The target was the tetracycline repressor TetR C-terminal domain-containing protein: MARPRQQLLSPEIIADAAMRLVAKNGDFTIPGVAAALGVHPSSLYHHLPGGRLAIVHQMRQRLYSALDLGSSMDSSRPALDRLRQWMRAYRSATAQVPEAVTVLVGAQVEDRPTLEIYEALFVILRDAGVPREQRVAASAMIDAVVLGSAVDAGSPVPLWRIGAEDLPELRDVAATDDDERRNESGFELAVDAVVVAVASMSRPG

The starting binder was a nanobody (VHH): QVQLQESGGGLVQPGGSLRLSCAASGTTSTLNAAGWYRQAPGKERELVASIFLPDLALYAESVEGRFTISRDNVKNTLYLQMNSLKPEDTAMYYCRDRQSGSWGQGTQVTVSS

The site lay mostly on target helices, taking in Asp16 to Lys24, Arg62 and Leu63, Arg91 to Gln96, Ala153, and Glu180 to Glu184, along with loop residues Val97 and Pro156 to Pro158. The nanobody met it mainly through CDR2 and CDR3, while its framework Arg45 bonded backbone to backbone with target Val157. Numbering runs sequentially along each chain and follows no antibody scheme. Every structure and binding outcome described here was predicted by computation, and none was measured.

The first variant changed binder Tyr59 to Asn and Arg96 to Asp. Tyr59 in CDR2 had no steady contact, while Arg96 in CDR3 hydrogen-bonded to the backbone of target Ala153 and lay near the like charge of target Arg91. With these changes, binding was predicted to weaken, and the starting design remained the current lead. Neither new residue held the target, and binder Arg45 lost its bond to Val157. Aspartate removed the charge conflict but was probably too short to replace arginine.

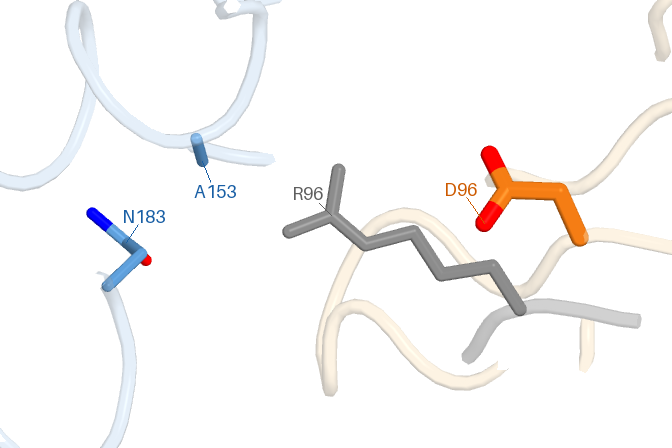
Binder Arg96 to Asp near target Ala153 and Asn183, with the old side chain gray, the new one orange and target residues blue. Each close-up shows one of several predicted models, with close polar atoms joined by dashes; the text counts only contacts that most of the models share.

The next variant changed Phe52 to Asp and Arg98 to Met. Phe52 in CDR2 rested against target Met19, Arg20, Ala23 and Val97. Arg98 in CDR3 bonded to the backbone of target Gln96, touched Pro98 and formed a salt bridge with Glu99. The pair greatly hindered predicted binding, and no reliable complex emerged. Placing a charge on a largely nonpolar patch and losing the salt bridge were both plausible causes.

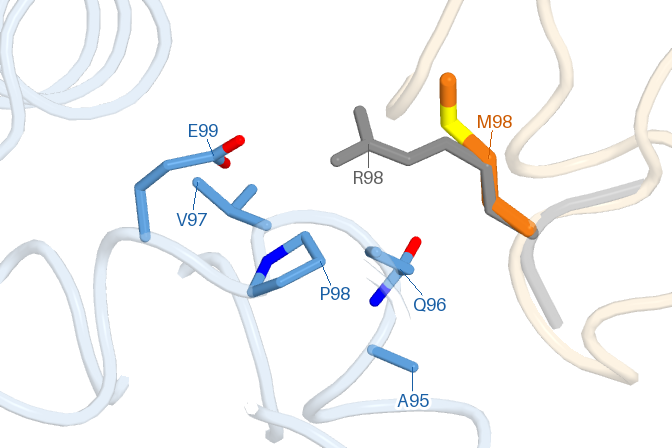
Arg98 to Met, laid onto the earlier pose, beside target Ala95 through Glu99.

Tyr59 to Asn was then paired with Ser100 to Asn, at a CDR3 position that only grazed target Arg91, Ser92 and Glu184. Predicted engagement was preserved, and the lead was unchanged. Asn100 stayed peripheral and Asn59 made no steady contact. This tolerance suggested that Asp96 had caused the first variant's loss.

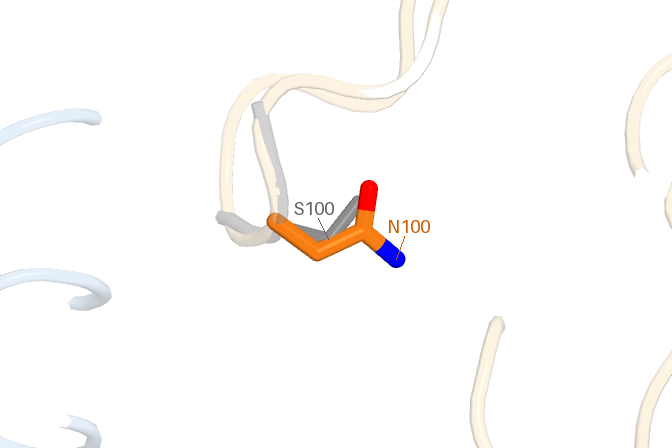
Ser100 to Asn, with no target residue close enough to draw.

Another variant changed Leu53 to Val and Ser100 to Tyr. Leu53 in CDR2 lay against target Met19, Arg62 and Leu63, whereas Ser100 sat at the margin. These changes made little difference to predicted binding and were not kept. Val53 only brushed target Gln96, and Tyr100 only brushed Glu184, so the leucine's packing appeared dispensable.

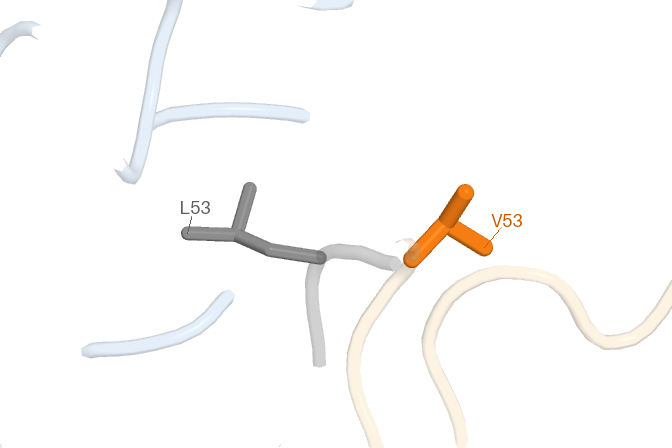
Leu53 to Val, with the old binder laid onto the new pose and no target residue close enough to draw.

Arg96 to Met came next, with Gln99 to Ser. Arg96 supplied the bond to target Ala153, and Gln99 in CDR3 touched target Ser92 and bonded to it through the backbone. Placed in the current lead, the pair left predicted binding about where it was and was not adopted. Met96 packed against target Gly154, and Ser99 made a backbone bond to Arg91, although binder Arg45 let go of Val157. A long, uncharged side chain could apparently stand in for Arg96.

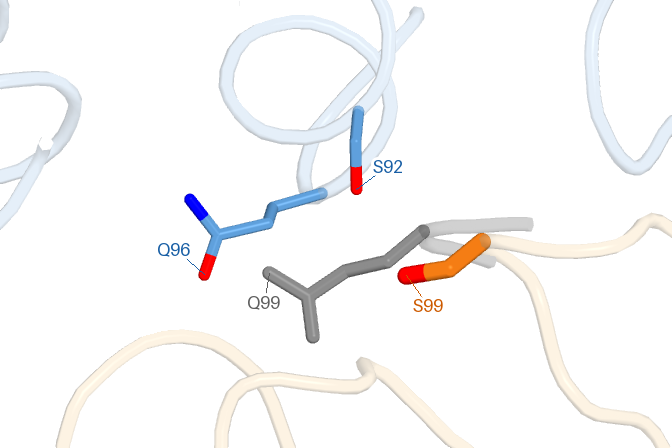
Gln99 to Ser, with target Ser92 and Gln96.

The following variant changed Leu53 to Lys and Leu58 to Gly. These CDR2 leucines covered target Met19, Arg62 and Leu63, and target Ala23 and Lys24, respectively. Applied to the current lead, the changes disfavored predicted binding and left the pose uncertain. Lysine may have been repelled by target Arg62, while glycine offered no side chain for packing.

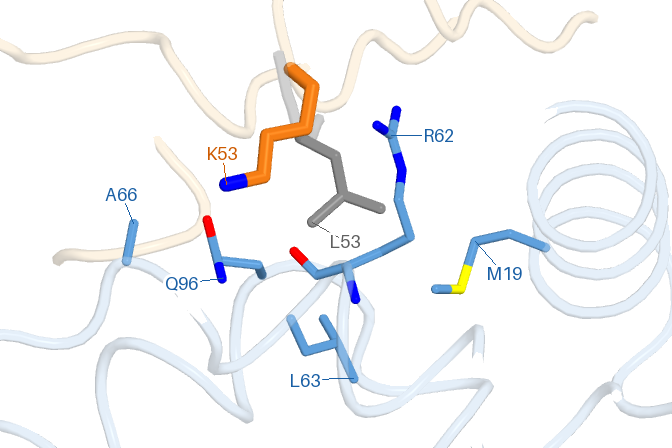
Leu53 to Lys, with target Met19, Arg62, Leu63, Ala66 and Gln96.

Two other CDR2 changes were Pro54 to Trp and Ala57 to Asp. Pro54 made a backbone hydrogen bond to target Arg62, and Ala57 scarcely reached target Arg20. With both introduced, binding was predicted to improve, and this variant became the current lead. Trp54 hydrogen-bonded to target Asp16 and took over Met19, Arg62 and Leu63 from binder Leu53, which now made a backbone bond to target Gln96. Asp57 formed a salt bridge and a backbone bond with Arg20. An indole offers both a broad nonpolar face and an NH donor, and a carboxylate complements arginine, so either change could have contributed.

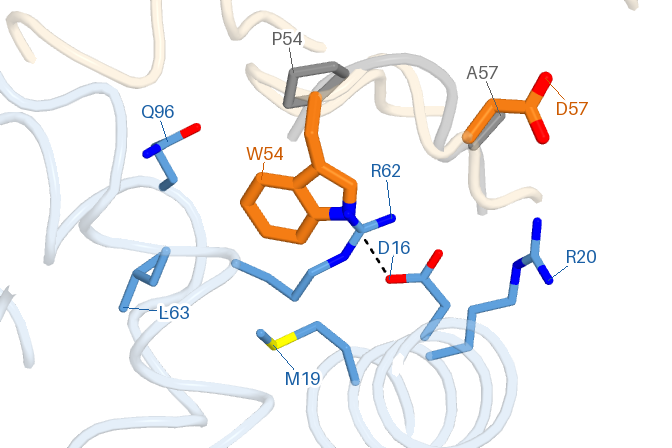
Pro54 to Trp and Ala57 to Asp, with target Asp16, Met19, Arg20, Arg62, Leu63 and Gln96.

On this background, Phe52 was changed to Leu and Arg98 to Lys. Phe52 now packed only against target Val97, and Arg98 bonded to the backbone of target Gln96. The pair helped predicted binding greatly and was carried forward as the current lead. Leu52 touched both Gln96 and Val97, while Lys98 kept the backbone bond and added packing against Gln96. The slimmer side chains may have fitted more closely around this glutamine, though the modest contact changes did not fully explain so large a gain.

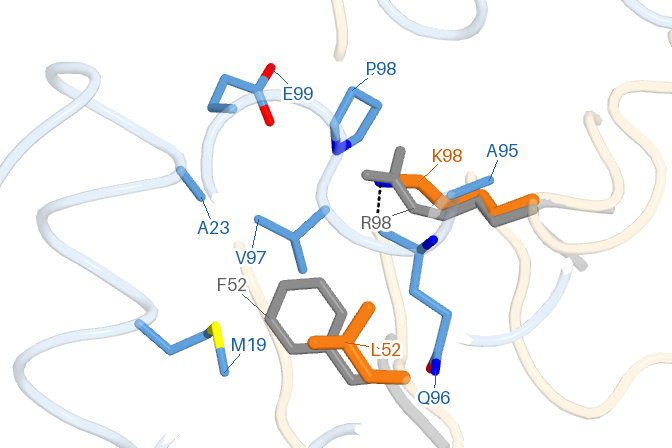
Arg98 to Lys and Phe52 to Leu, with target Met19, Ala23 and Ala95 through Glu99.

The next changes were Trp54 to Met and Arg96 to Thr. Trp54 spanned target Asp16, Met19, Arg62 and Leu63, and Arg96 still reached Ala153. Predicted engagement was severely impaired, so the lead stood. Neither replacement made a steady contact, and binder Leu52 and Leu53 lost their hold on target Gln96. Methionine probably could not fill the indole's place, nor threonine match arginine's reach, but their effects were not separated.

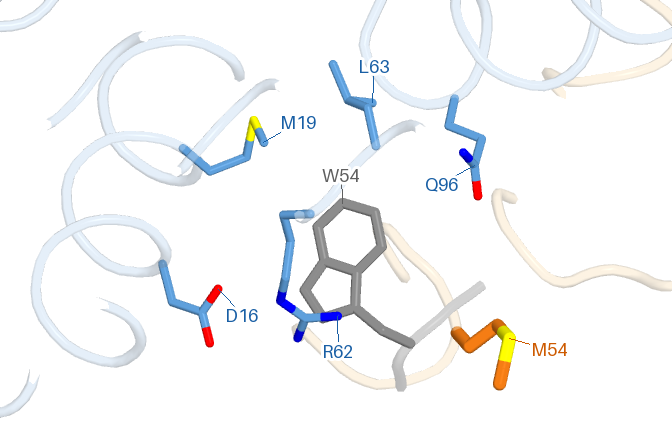
Trp54 to Met, with target Asp16, Met19, Arg62, Leu63 and Gln96.

Thr30 to Pro was combined with Leu58 to Val. Thr30 in CDR1 had no steady contact, and Leu58 now lay against target Arg20. The changes did not appreciably alter predicted binding and were set aside. Pro30 stayed clear of the target, while Val58 packed against Ala23, apparently trading one small contact for another.

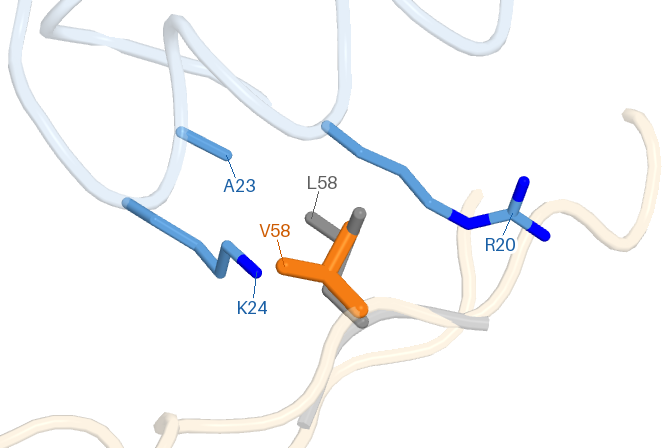
Leu58 to Val, with target Arg20, Ala23 and Lys24.

A further variant changed Asp57 to Gly and Arg96 to Pro, residues that hydrogen-bonded to target Arg20 and Ala153, respectively. In the current lead, they shifted predicted binding very unfavorably and were rejected. Gly57 kept the backbone bond to Arg20, but Pro96 made no steady contact. The pose moved, parting binder Arg45 from target Val157 and breaking the bond from binder Lys98 to target Gln96. Shortening residue 96 was a likely cause, though the lost charge at 57 may also have mattered.

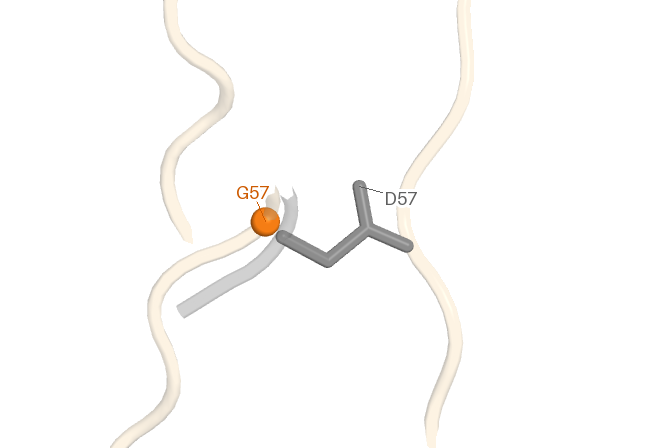
Asp57 to Gly, with no target residue close enough to draw.

Arg96 to Gly was then tried with Gln99 to Arg. Arg96 held target Ala153, while Gln99 touched Ser92 and made backbone bonds to Arg91 and Ser92. This pair strongly disfavored predicted binding, and the lead was retained. Gly96 had no steady contact, Arg99 kept only the packing against Ser92, and the pose again shifted, with the same losses at binder Arg45 and Lys98. Every short residue tried at 96 had now accompanied a decline, suggesting that length mattered there.

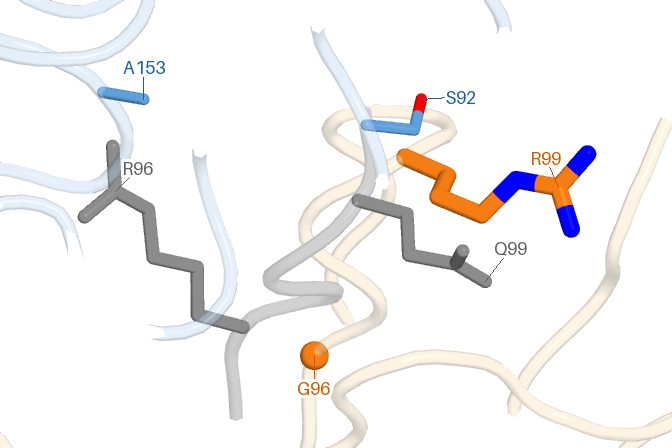
Gln99 to Arg and Arg96 to Gly, with target Ser92 and Ala153.

Next, Leu52 was changed to Lys and Gly101 to Phe. Leu52 packed against target Gln96 and Val97, while Gly101 in CDR3 lay at the fringe of Arg91 and Glu184. Binding was predicted to weaken sharply, with no dependable pose, and the variant was dropped. As with Asp52, a charge may have been unwelcome beside Val97, but the bulky ring at 101 could also have crowded the interface.

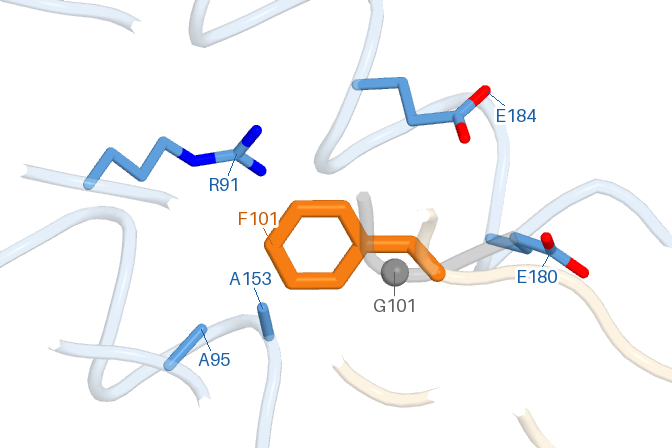
Gly101 to Phe, with target Arg91, Ala95, Ala153, Glu180 and Glu184.

Leu53 to Asp was paired with Leu58 to Val. Leu53 touched target Gln96 and bonded to it through the backbone, and Leu58 rested on Arg20. The combination helped predicted binding and became the current lead. Asp53 kept both interactions with Gln96 and added another hydrogen bond to it, while Val58 touched Arg20, Ala23 and Lys24. Since Val58 had been neutral alongside Pro30, aspartate was the likelier source of the gain. With Trp54 covering the nonpolar patch, position 53 seemed free to serve as a polar partner for the glutamine.

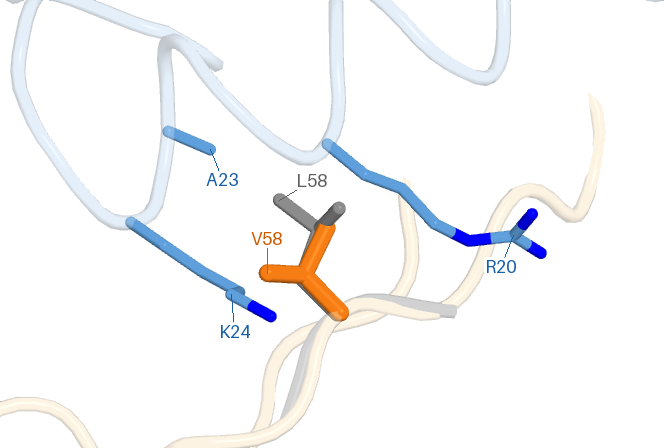
Leu58 to Val, with target Arg20, Ala23 and Lys24.

Thr30 to Pro returned with Ser100 to Thr. Thr30 had no steady contact, and Ser100 only skirted target Arg91 and Glu184. Predicted engagement was preserved, and the lead stayed the same. The new residues were just as peripheral, which probably explained their tolerance.

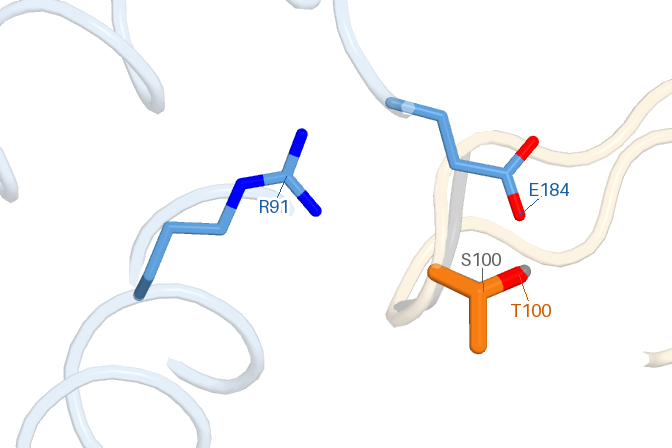
Ser100 to Thr, with target Arg91 and Glu184.

Another variant changed Leu52 to Ala and Asp53 to Tyr. Both original residues packed against target Gln96, with Leu52 also touching Val97 and Asp53 supplying hydrogen bonds. The changes hurt predicted binding and were not kept. Ala52 hardly reached Gln96, while Tyr53 lay against target Ala66 and retained only the backbone bond to Gln96. A looser grip on the glutamine at both positions was the likely reason.

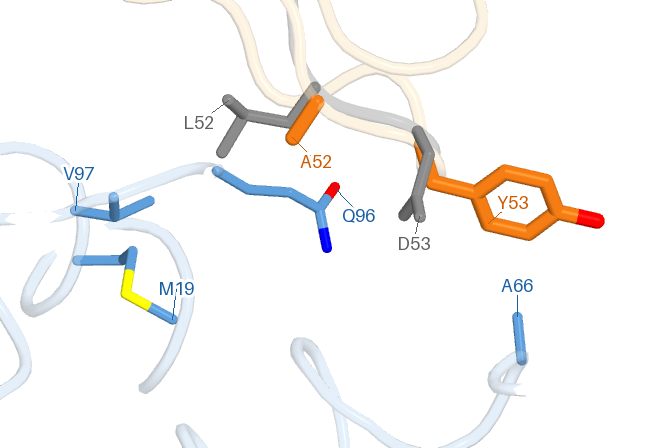
Asp53 to Tyr and Leu52 to Ala, with target Met19, Ala66, Gln96 and Val97.

Asp53 to Asn was combined with Leu56 to Ser. Asp53 bonded to target Gln96, and Leu56 in CDR2 covered target Asp16, Met19 and Arg20. Placed in the current lead, the pair shifted predicted binding strongly for the worse. Asn53 only grazed Ala66 and Gln96, and binder Leu52 also lost its packing against Gln96. Ser56 hydrogen-bonded to Asp16 and Arg20, but those bonds apparently could not offset the lost nonpolar cover and the loosened hold on Gln96.

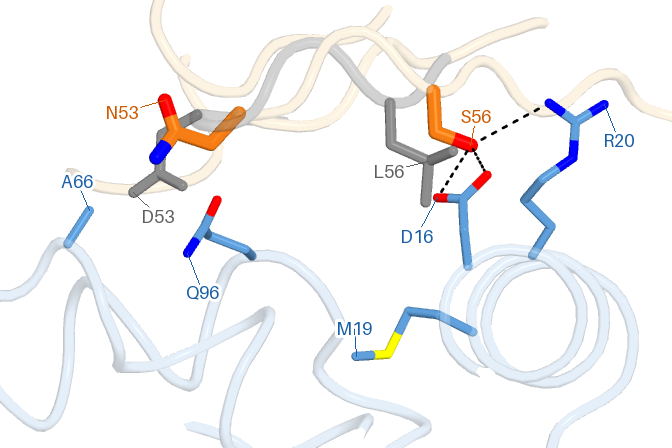
Leu56 to Ser and Asp53 to Asn, with target Asp16, Met19, Arg20, Ala66 and Gln96.

The best design overall carried Leu52, Asp53, Trp54, Asp57, Val58 and Lys98. It had a confidently modelled interface and was predicted to bind far better than the starting nanobody.

Its sequence was: QVQLQESGGGLVQPGGSLRLSCAASGTTSTLNAAGWYRQAPGKERELVASILDWDLDVYAESVEGRFTISRDNVKNTLYLQMNSLKPEDTAMYYCRDKQSGSWGQGTQVTVSS

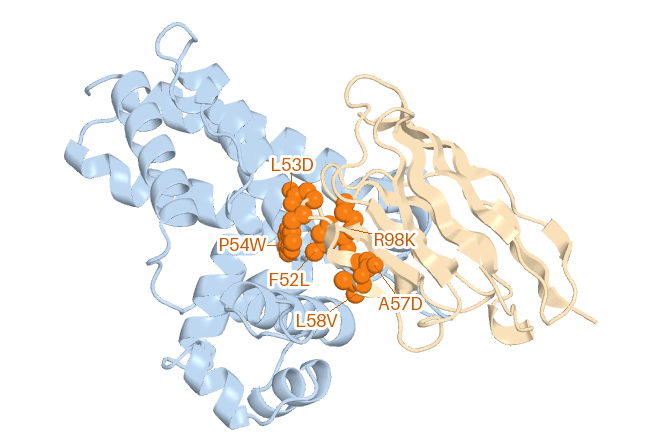
The whole final complex, with the target pale blue, the binder pale orange and the side chains that differ from the start as orange spheres.

The predictions favored a binder that surrounded target Gln96 with a medium-sized nonpolar residue at 52, aspartate at 53 and lysine at 98. Along the target helix from Asp16 to Lys24, they favored tryptophan at 54, which also reached Arg62 and Leu63, leucine at 56, an acidic residue at 57 facing Arg20, and valine or leucine at 58. Binder position 96 appeared to need a long side chain reaching toward target Ala153 and Gly154, while binder positions 30, 59 and 100 tolerated the changes tried. Because changes came in pairs, individual preferences remained inferences. On that basis, the predictions argued against a charge or a very small residue at 52, lysine, tyrosine or asparagine at 53, smaller side chains at 54 and 56, glycine at 57 or 58, bulk at 101, and short residues at 96.